# Substitutions in a nanobody against a BolA family regulator

The target is a BolA family transcriptional regulator from Pseudomonadota, and the sequence used may be a single domain of it. The site is a patch of helices and loops that mixes charged and hydrophobic side chains. The binder is a nanobody of 112 residues, numbered sequentially along the chain rather than by an antibody scheme.

Target sequence: MNNDKLISEVKELLSKRFNTTRIEIIDDSENHVGHSGNSGGAHLNLEIVSVDFEGLSRVERHKFIYKCLDGFIPVKIHALKVLALSPSEL

Starting nanobody: EVQLVESGGGLVQAGGSLRLSCVASGITVSKVVLAWYRQPPGNERDWVATIHDGKTKYADSVKGRFTVSRDNAKNTLYLQMNSLEPEDTATYYCWDLNNAIWGQGTLVTVSS

Co-folded model of the target and the binder:
Amino acid sequence: MNNDKLISEVKELLSKRFNTTRIEIIDDSENHVGHSGNSGGAHLNLEIVSVDFEGLSRVERHKFIYKCLDGFIPVKIHALKVLALSPSEL
Amino acid sequence: EVQLVESGGGLVQAGGSLRLSCVASGITVSKVVLAWYRQPPGNERDWVATIHDGKTKYADSVKGRFTVSRDNAKNTLYLQMNSLEPEDTATYYCWDLNNAIWGQGTLVTVSS
């Protein structure tokens, strides 16, 4: 359950797609080992701060983030919890 | 296909003004999140301003001097730059967040 390469790929993709000031990813997969069915993917908690999110609702921010990661979800990333902030909200 | 084309850059003396244009095709400017960025020589691109749903936000460094507007009939985004300083020297880019598309950029040089 070493997701370091996946996390690095996700961070790199997000930092190229968005003008970010901070990206933090916590791998929560150990708390979800053996979850049902076809699951073998990671459970990640993402905190991302970007100027691109200024003036956007949380729904809009989540839509942009999930679209950016659609090549990873749901297989490589089984579950993703997102906290998407703008610099003015810090 | 989405295209953004910036124009209006040039050489201007400190204290002067310029108006930049970003003509869009393949999108409707009122329906996407548009921004201005700038890249000073030898530096990273810096956020300048964003317009979304008629609302504008500005970086602190340009607030009060720069104004974003749009002309929906011409499908064009504008950046009015007043009280220019040498630190405003950069290539200015239009950015479409929805489609992740940059324009080619327009160079602004502010001389002292």

On the target, R17, V51, D52, E60, F64 and K67 lie in helices, while N19, E54, G55 and L56 lie in loops. At the start, the binder's V33 in CDR1 touches target L56, and H52 in CDR2 touches L56 and E60. From the framework, Y37 meets target N19 and D52, and W47 rests on V51. CDR3 sets W95, L97, N98 and A100 against target R17, F18, D52 and F64.

All structures and outcomes here come from a computational model, so they are predictions that no measurement has verified. Each trial makes a substitution in the reference, meaning the best design so far, and is compared with it.

## Trial 1: A100→E

When A100→E goes into the binder's CDR3, predicted affinity for the target rises. Alanine only rests against target R17. Glutamate keeps that contact and adds a salt bridge, so the gain plausibly comes from giving the arginine a polar partner. E100 is carried forward.

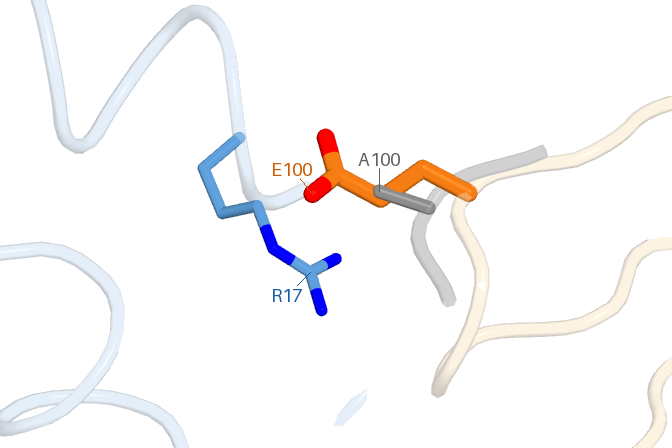
A100→E beside target R17, with the old side chain in gray, the new one in orange and the target in blue. Only one of the repeated predictions is pictured each time, with dashes for its possible hydrogen bonds; the discussion ignores those that don't recur across predictions.

## Trial 2: N98→S

The N98→S variant, set against the reference, is predicted to be a much weaker binder. In CDR3, asparagine lies against target F64, and serine does too. The shorter side chain may cover the ring less well, but the contacts do not explain so large a loss. N98 stays.

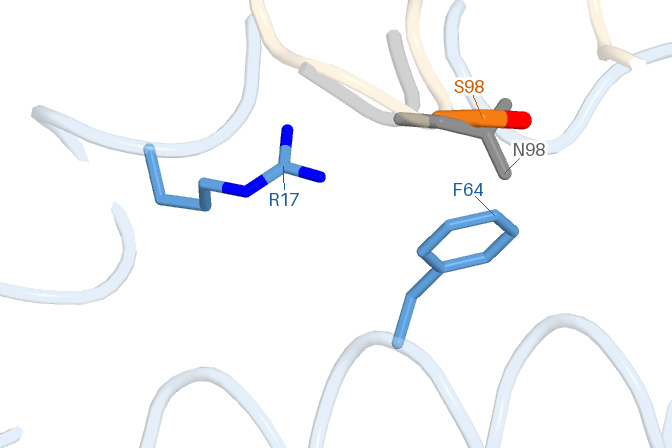
N98→S with target R17 and F64.

## Trial 3: H52→N

With H52→N in CDR2, the design outperforms the reference in predicted binding. Histidine touches target L56 and E60, and in the reference it also hydrogen-bonds to E60. Asparagine keeps that bond and the L56 contact, and adds a hydrogen bond to the backbone of target G55. Its compact amide seems well sized to link the loop and the helix. The reference now carries N52 and E100.

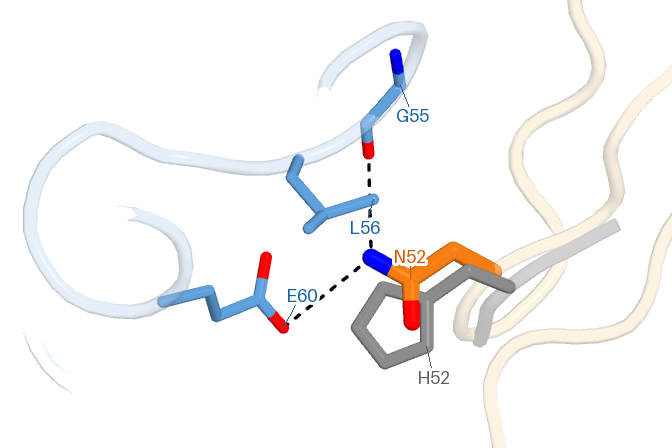
H52→N with target G55, L56 and E60.

## Trial 4: N98→R

In this binder, N98→R sharply reduces predicted binding. Asparagine sits against target F64, but with arginine the model cannot place the nanobody reliably. A long, positive side chain may be hard to fit here, with target R17 and K67 nearby, though without a dependable structure this is conjecture. N98 is kept.

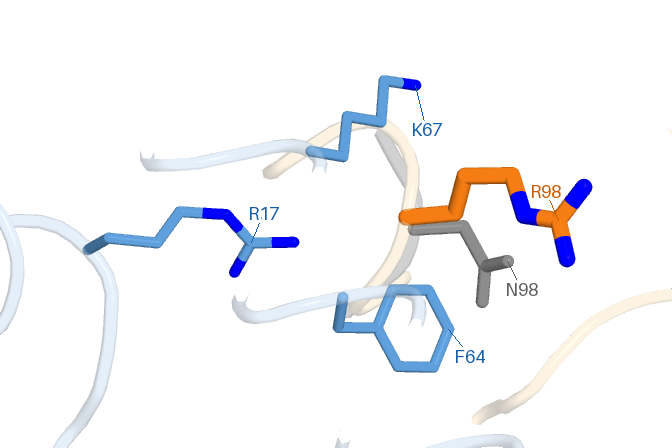
N98→R with target R17, F64 and K67.

## Trial 5: N52→D

N52→D greatly weakens predicted binding. The binder's asparagine hydrogen-bonds to target G55 and E60 and touches L56, whereas the aspartate variant has no dependable binding geometry. Aspartate is similar in shape but lacks the amide's hydrogen-bond donor and brings a negative charge toward E60. Either difference could account for the result, and N52 remains.

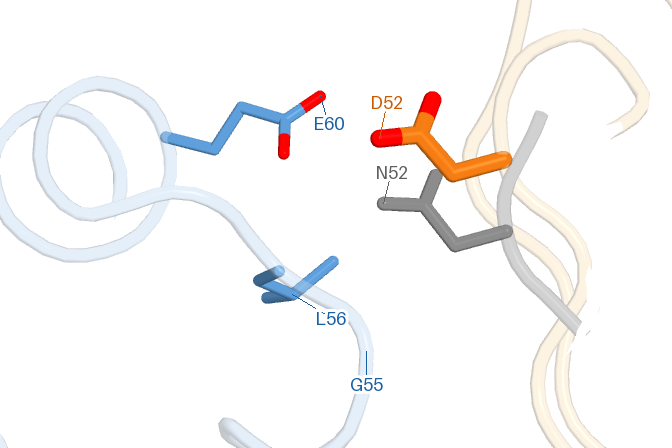
N52→D with target G55, L56 and E60.

## Trial 6: N52→R

The N52→R change is predicted to hurt binding badly. Arginine still touches target L56 and forms a salt bridge with E60, but it gives up asparagine's hydrogen bond to the G55 backbone. Complementary charge apparently cannot make up for a poorer fit beside the target loop. The reference is unchanged.

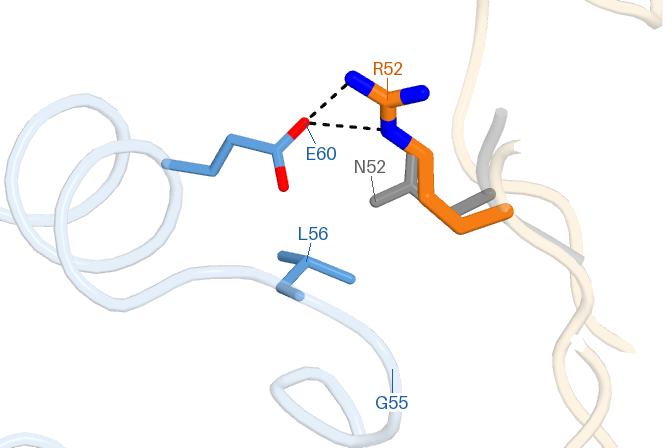
N52→R with target G55, L56 and E60.

## Trial 7: N52→G

Putting N52→G into the binder makes predicted affinity fall steeply. With no side chain, the position loses its hydrogen bonds and its L56 contact, and only grazes target G55. The binder's K55 now touches that glycine, while the binder's D53 comes close to target E60, a like charge. Lost bonding and added repulsion probably both contribute. N52 is retained.

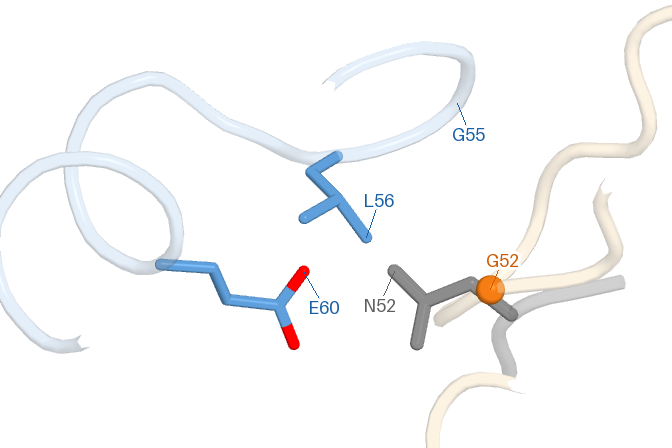
N52→G with target G55, L56 and E60.

## Trial 8: L97→A

Against the reference, the L97→A variant is a far weaker binder in the model. This CDR3 leucine fits against target F18, D52 and F64, while its backbone hydrogen-bonds to R17. With alanine, no trustworthy arrangement of the complex emerges. Alanine has the same backbone groups, which suggests that leucine's hydrophobic bulk is what seats the loop. L97 stays.

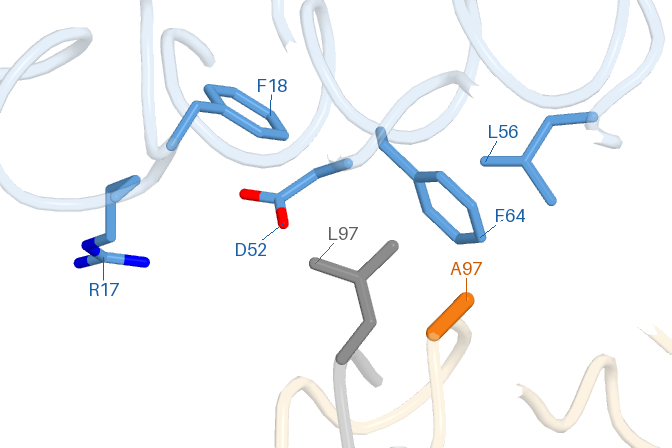
L97→A with target R17, F18, D52, L56 and F64.

## Trial 9: V33→H

The design with V33→H in CDR1 underperforms the reference by a wide predicted margin. Valine makes hydrophobic contact with target L56 and F64. Histidine keeps L56, leaves F64, touches target D52 and hydrogen-bonds to the backbone of D52 and E54. Meanwhile, the binder's N52 loses its L56 contact and its bond to E60. The larger ring seems to gain its own bonds at a neighbor's expense, and V33 is kept.

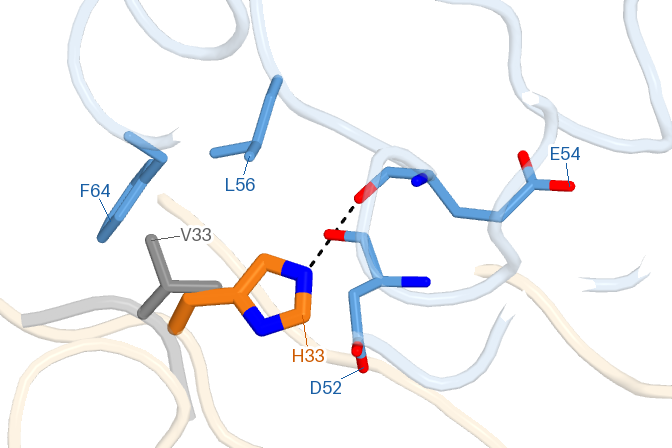
V33→H with target D52, E54, L56 and F64.

## Trial 10: E100→L

In this binder, E100→L is expected to reduce binding severely. Glutamate lies against target R17 and forms a salt bridge with it, while the leucine variant yields no reliable docked structure. A bulky hydrophobic group is probably a poor partner for the arginine's charged end. Removing the bridge is unlikely to be the whole reason, since the starting alanine lacks it too. The reference keeps E100.

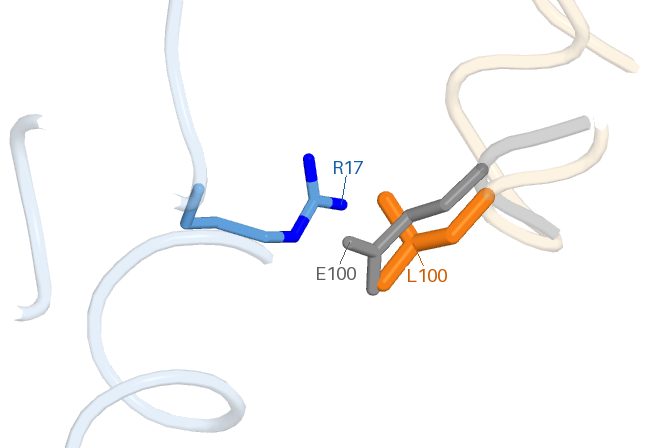
E100→L beside target R17.

## Trial 11: E100→N

E100→N improves predicted binding. Asparagine keeps glutamate's contact with target R17 but not the salt bridge. Elsewhere, the binder's W95 comes to rest against target D52, and N52 loses touch with L56. These shifts do not clearly explain the gain, but the series of alanine, glutamate, leucine and asparagine suggests that polarity matters more here than charge. The new reference carries N52 and N100.

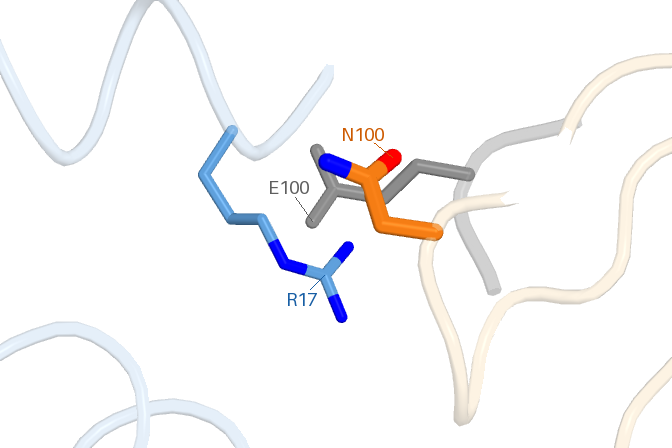
E100→N beside target R17.

## Trial 12: L97→G

The L97→G change hurts predicted binding greatly. Glycine keeps the backbone hydrogen bond to target R17 but loses leucine's contacts with D52 and F64, and the nanobody shifts on the target. The binder's Y37 trades its hydrogen bonds to target N19 and D52 for a bond to the V51 backbone. Its W47 leaves V51 and, with T50, settles against target G55. As with alanine, the inference is that leucine's side chain holds the wider interface in place, and L97 is retained.

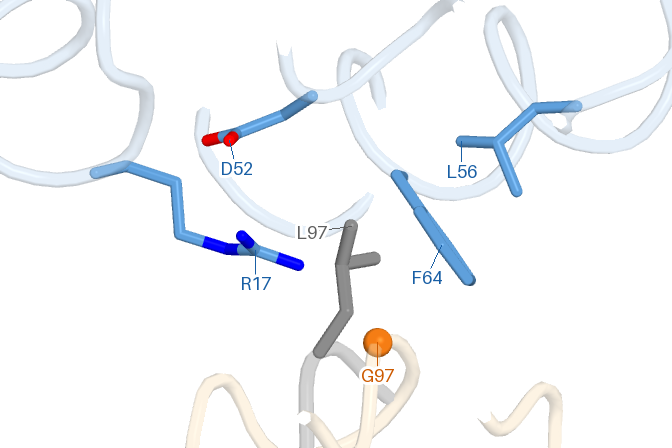
L97→G with target R17, D52, L56 and F64.

## Trial 13: N52→T

When N52→T goes into the binder, predicted affinity falls. Threonine preserves the hydrogen bond to the target's G55 backbone and picks up contact with L56, but loses the bond to E60. Its hydroxyl may be too close to the main chain to serve both partners. The loss is milder than with aspartate, arginine or glycine, which fits a preference for a small, neutral hydrogen-bonding group. N52 stays.

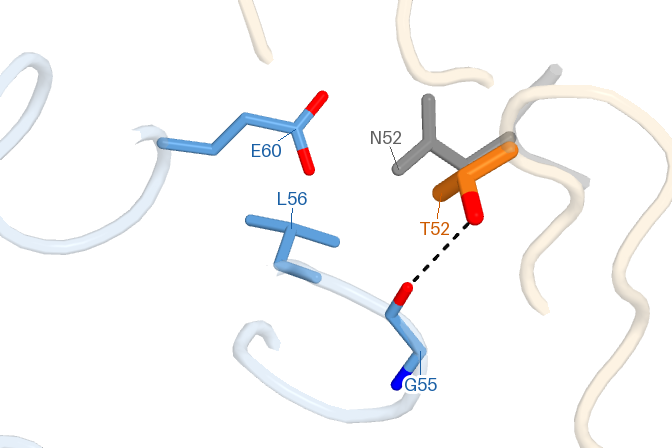
N52→T with target G55, L56 and E60.

## Trial 14: N98→D

The N98→D variant is predicted to bind much more weakly than the reference. Asparagine rests on target F64, while aspartate leaves the model unsure where the nanobody sits. Although target K63 and K67 are nearby, a negative charge brings no benefit, perhaps because a carboxylate is costly to shield from water beside an aromatic ring. N98 remains.

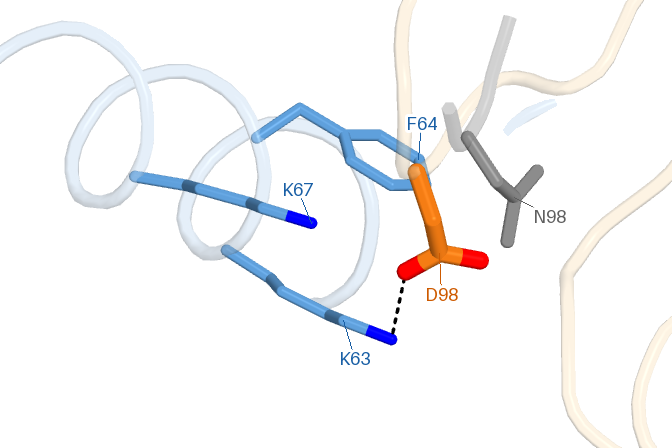
N98→D with target K63, F64 and K67.

## Trial 15: W95→L

With W95→L in CDR3, the design falls far short of the reference in predicted binding. Tryptophan lies against target D52, whereas leucine makes no persistent contact with the target. The smaller side chain probably cannot span the gap that the indole ring fills. W95 is kept.

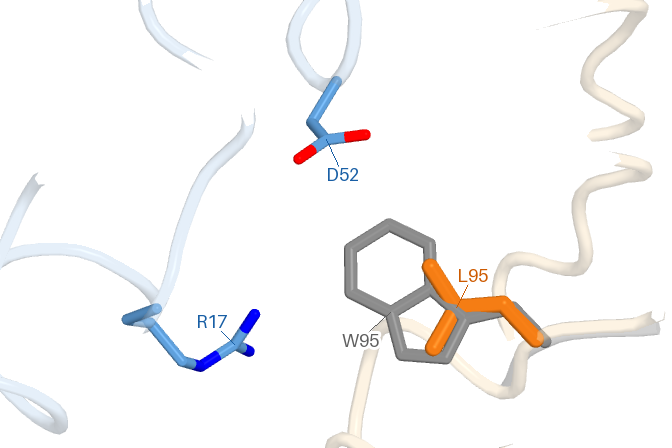
W95→L with target R17 and D52.

## Trial 16: N98→I

In this binder, N98→I strongly reduces predicted binding. Isoleucine touches target F64 just as asparagine does, but the binder's V33 loses its contact with target L56. A hydrophobic group might seem a natural partner for phenylalanine, yet this branched one may disturb how the binder sits. Taken with serine, arginine and aspartate, it suggests that the position needs asparagine's particular size and neutral polarity. N98 stays.

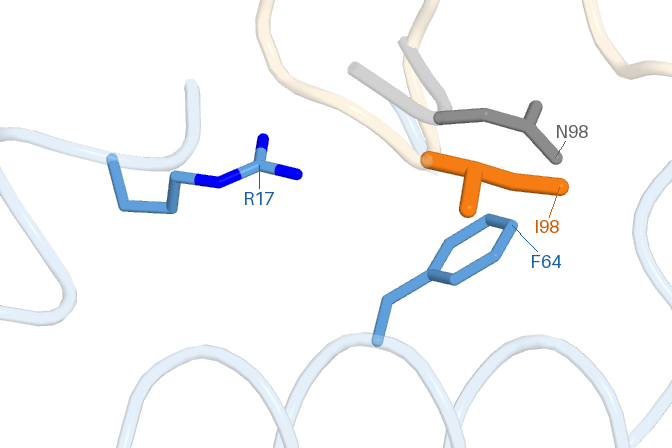
N98→I with target R17 and F64.

## The resulting design

The best design overall is the reference from trial 11, which differs from the start by H52→N and A100→N. Its predicted binding is far better than that of the starting nanobody, and the model is confident about its interface.

Final sequence: EVQLVESGGGLVQAGGSLRLSCVASGITVSKVVLAWYRQPPGNERDWVATINDGKTKYADSVKGRFTVSRDNAKNTLYLQMNSLEPEDTATYYCWDLNNNIWGQGTLVTVSS

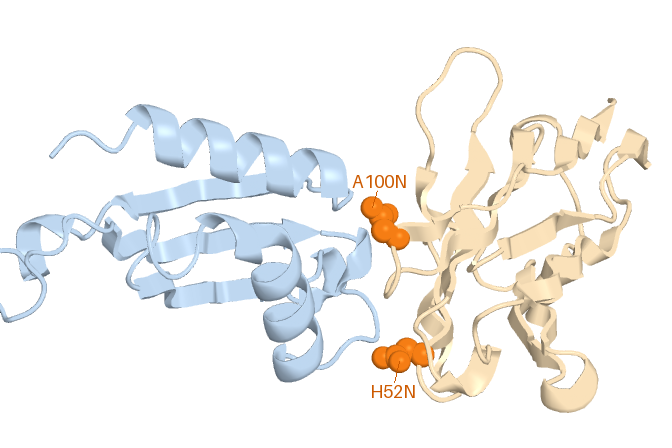
The whole final complex, with the target in pale blue, the binder in pale orange and the side chains that differ from the start as orange spheres.

## What the predictions favor

In CDR3, the predictions favor a substantial hydrophobic side chain at binder position 97, where leucine meets target D52 and F64 and bonds to R17 through its backbone. They prefer tryptophan to leucine at 95, against target D52. Position 98, on target F64, does best with asparagine, and the smaller, charged and branched replacements all fare much worse. Position 100, beside target R17, favors a polar group, with asparagine ahead of glutamate and both ahead of alanine and leucine.

In CDR2, position 52 favors a compact, neutral amide that can hydrogen-bond to both the target's G55 backbone and E60. In CDR1, valine suits position 33 against target L56 better than histidine does. The binder's Y37 bonds to target N19 and D52, W47 touches V51 and E54, and K57 touches E54 and G55, but these positions are not varied, so their preferences are unknown.

The predictions argue against shrinking binder positions 95 or 97, placing a charge at 52 or 98, or introducing a bulky hydrophobic group at 98 or 100. At this site they tend to favor a close fit that preserves neighboring contacts, and a new salt bridge or hydrogen bond is not enough by itself.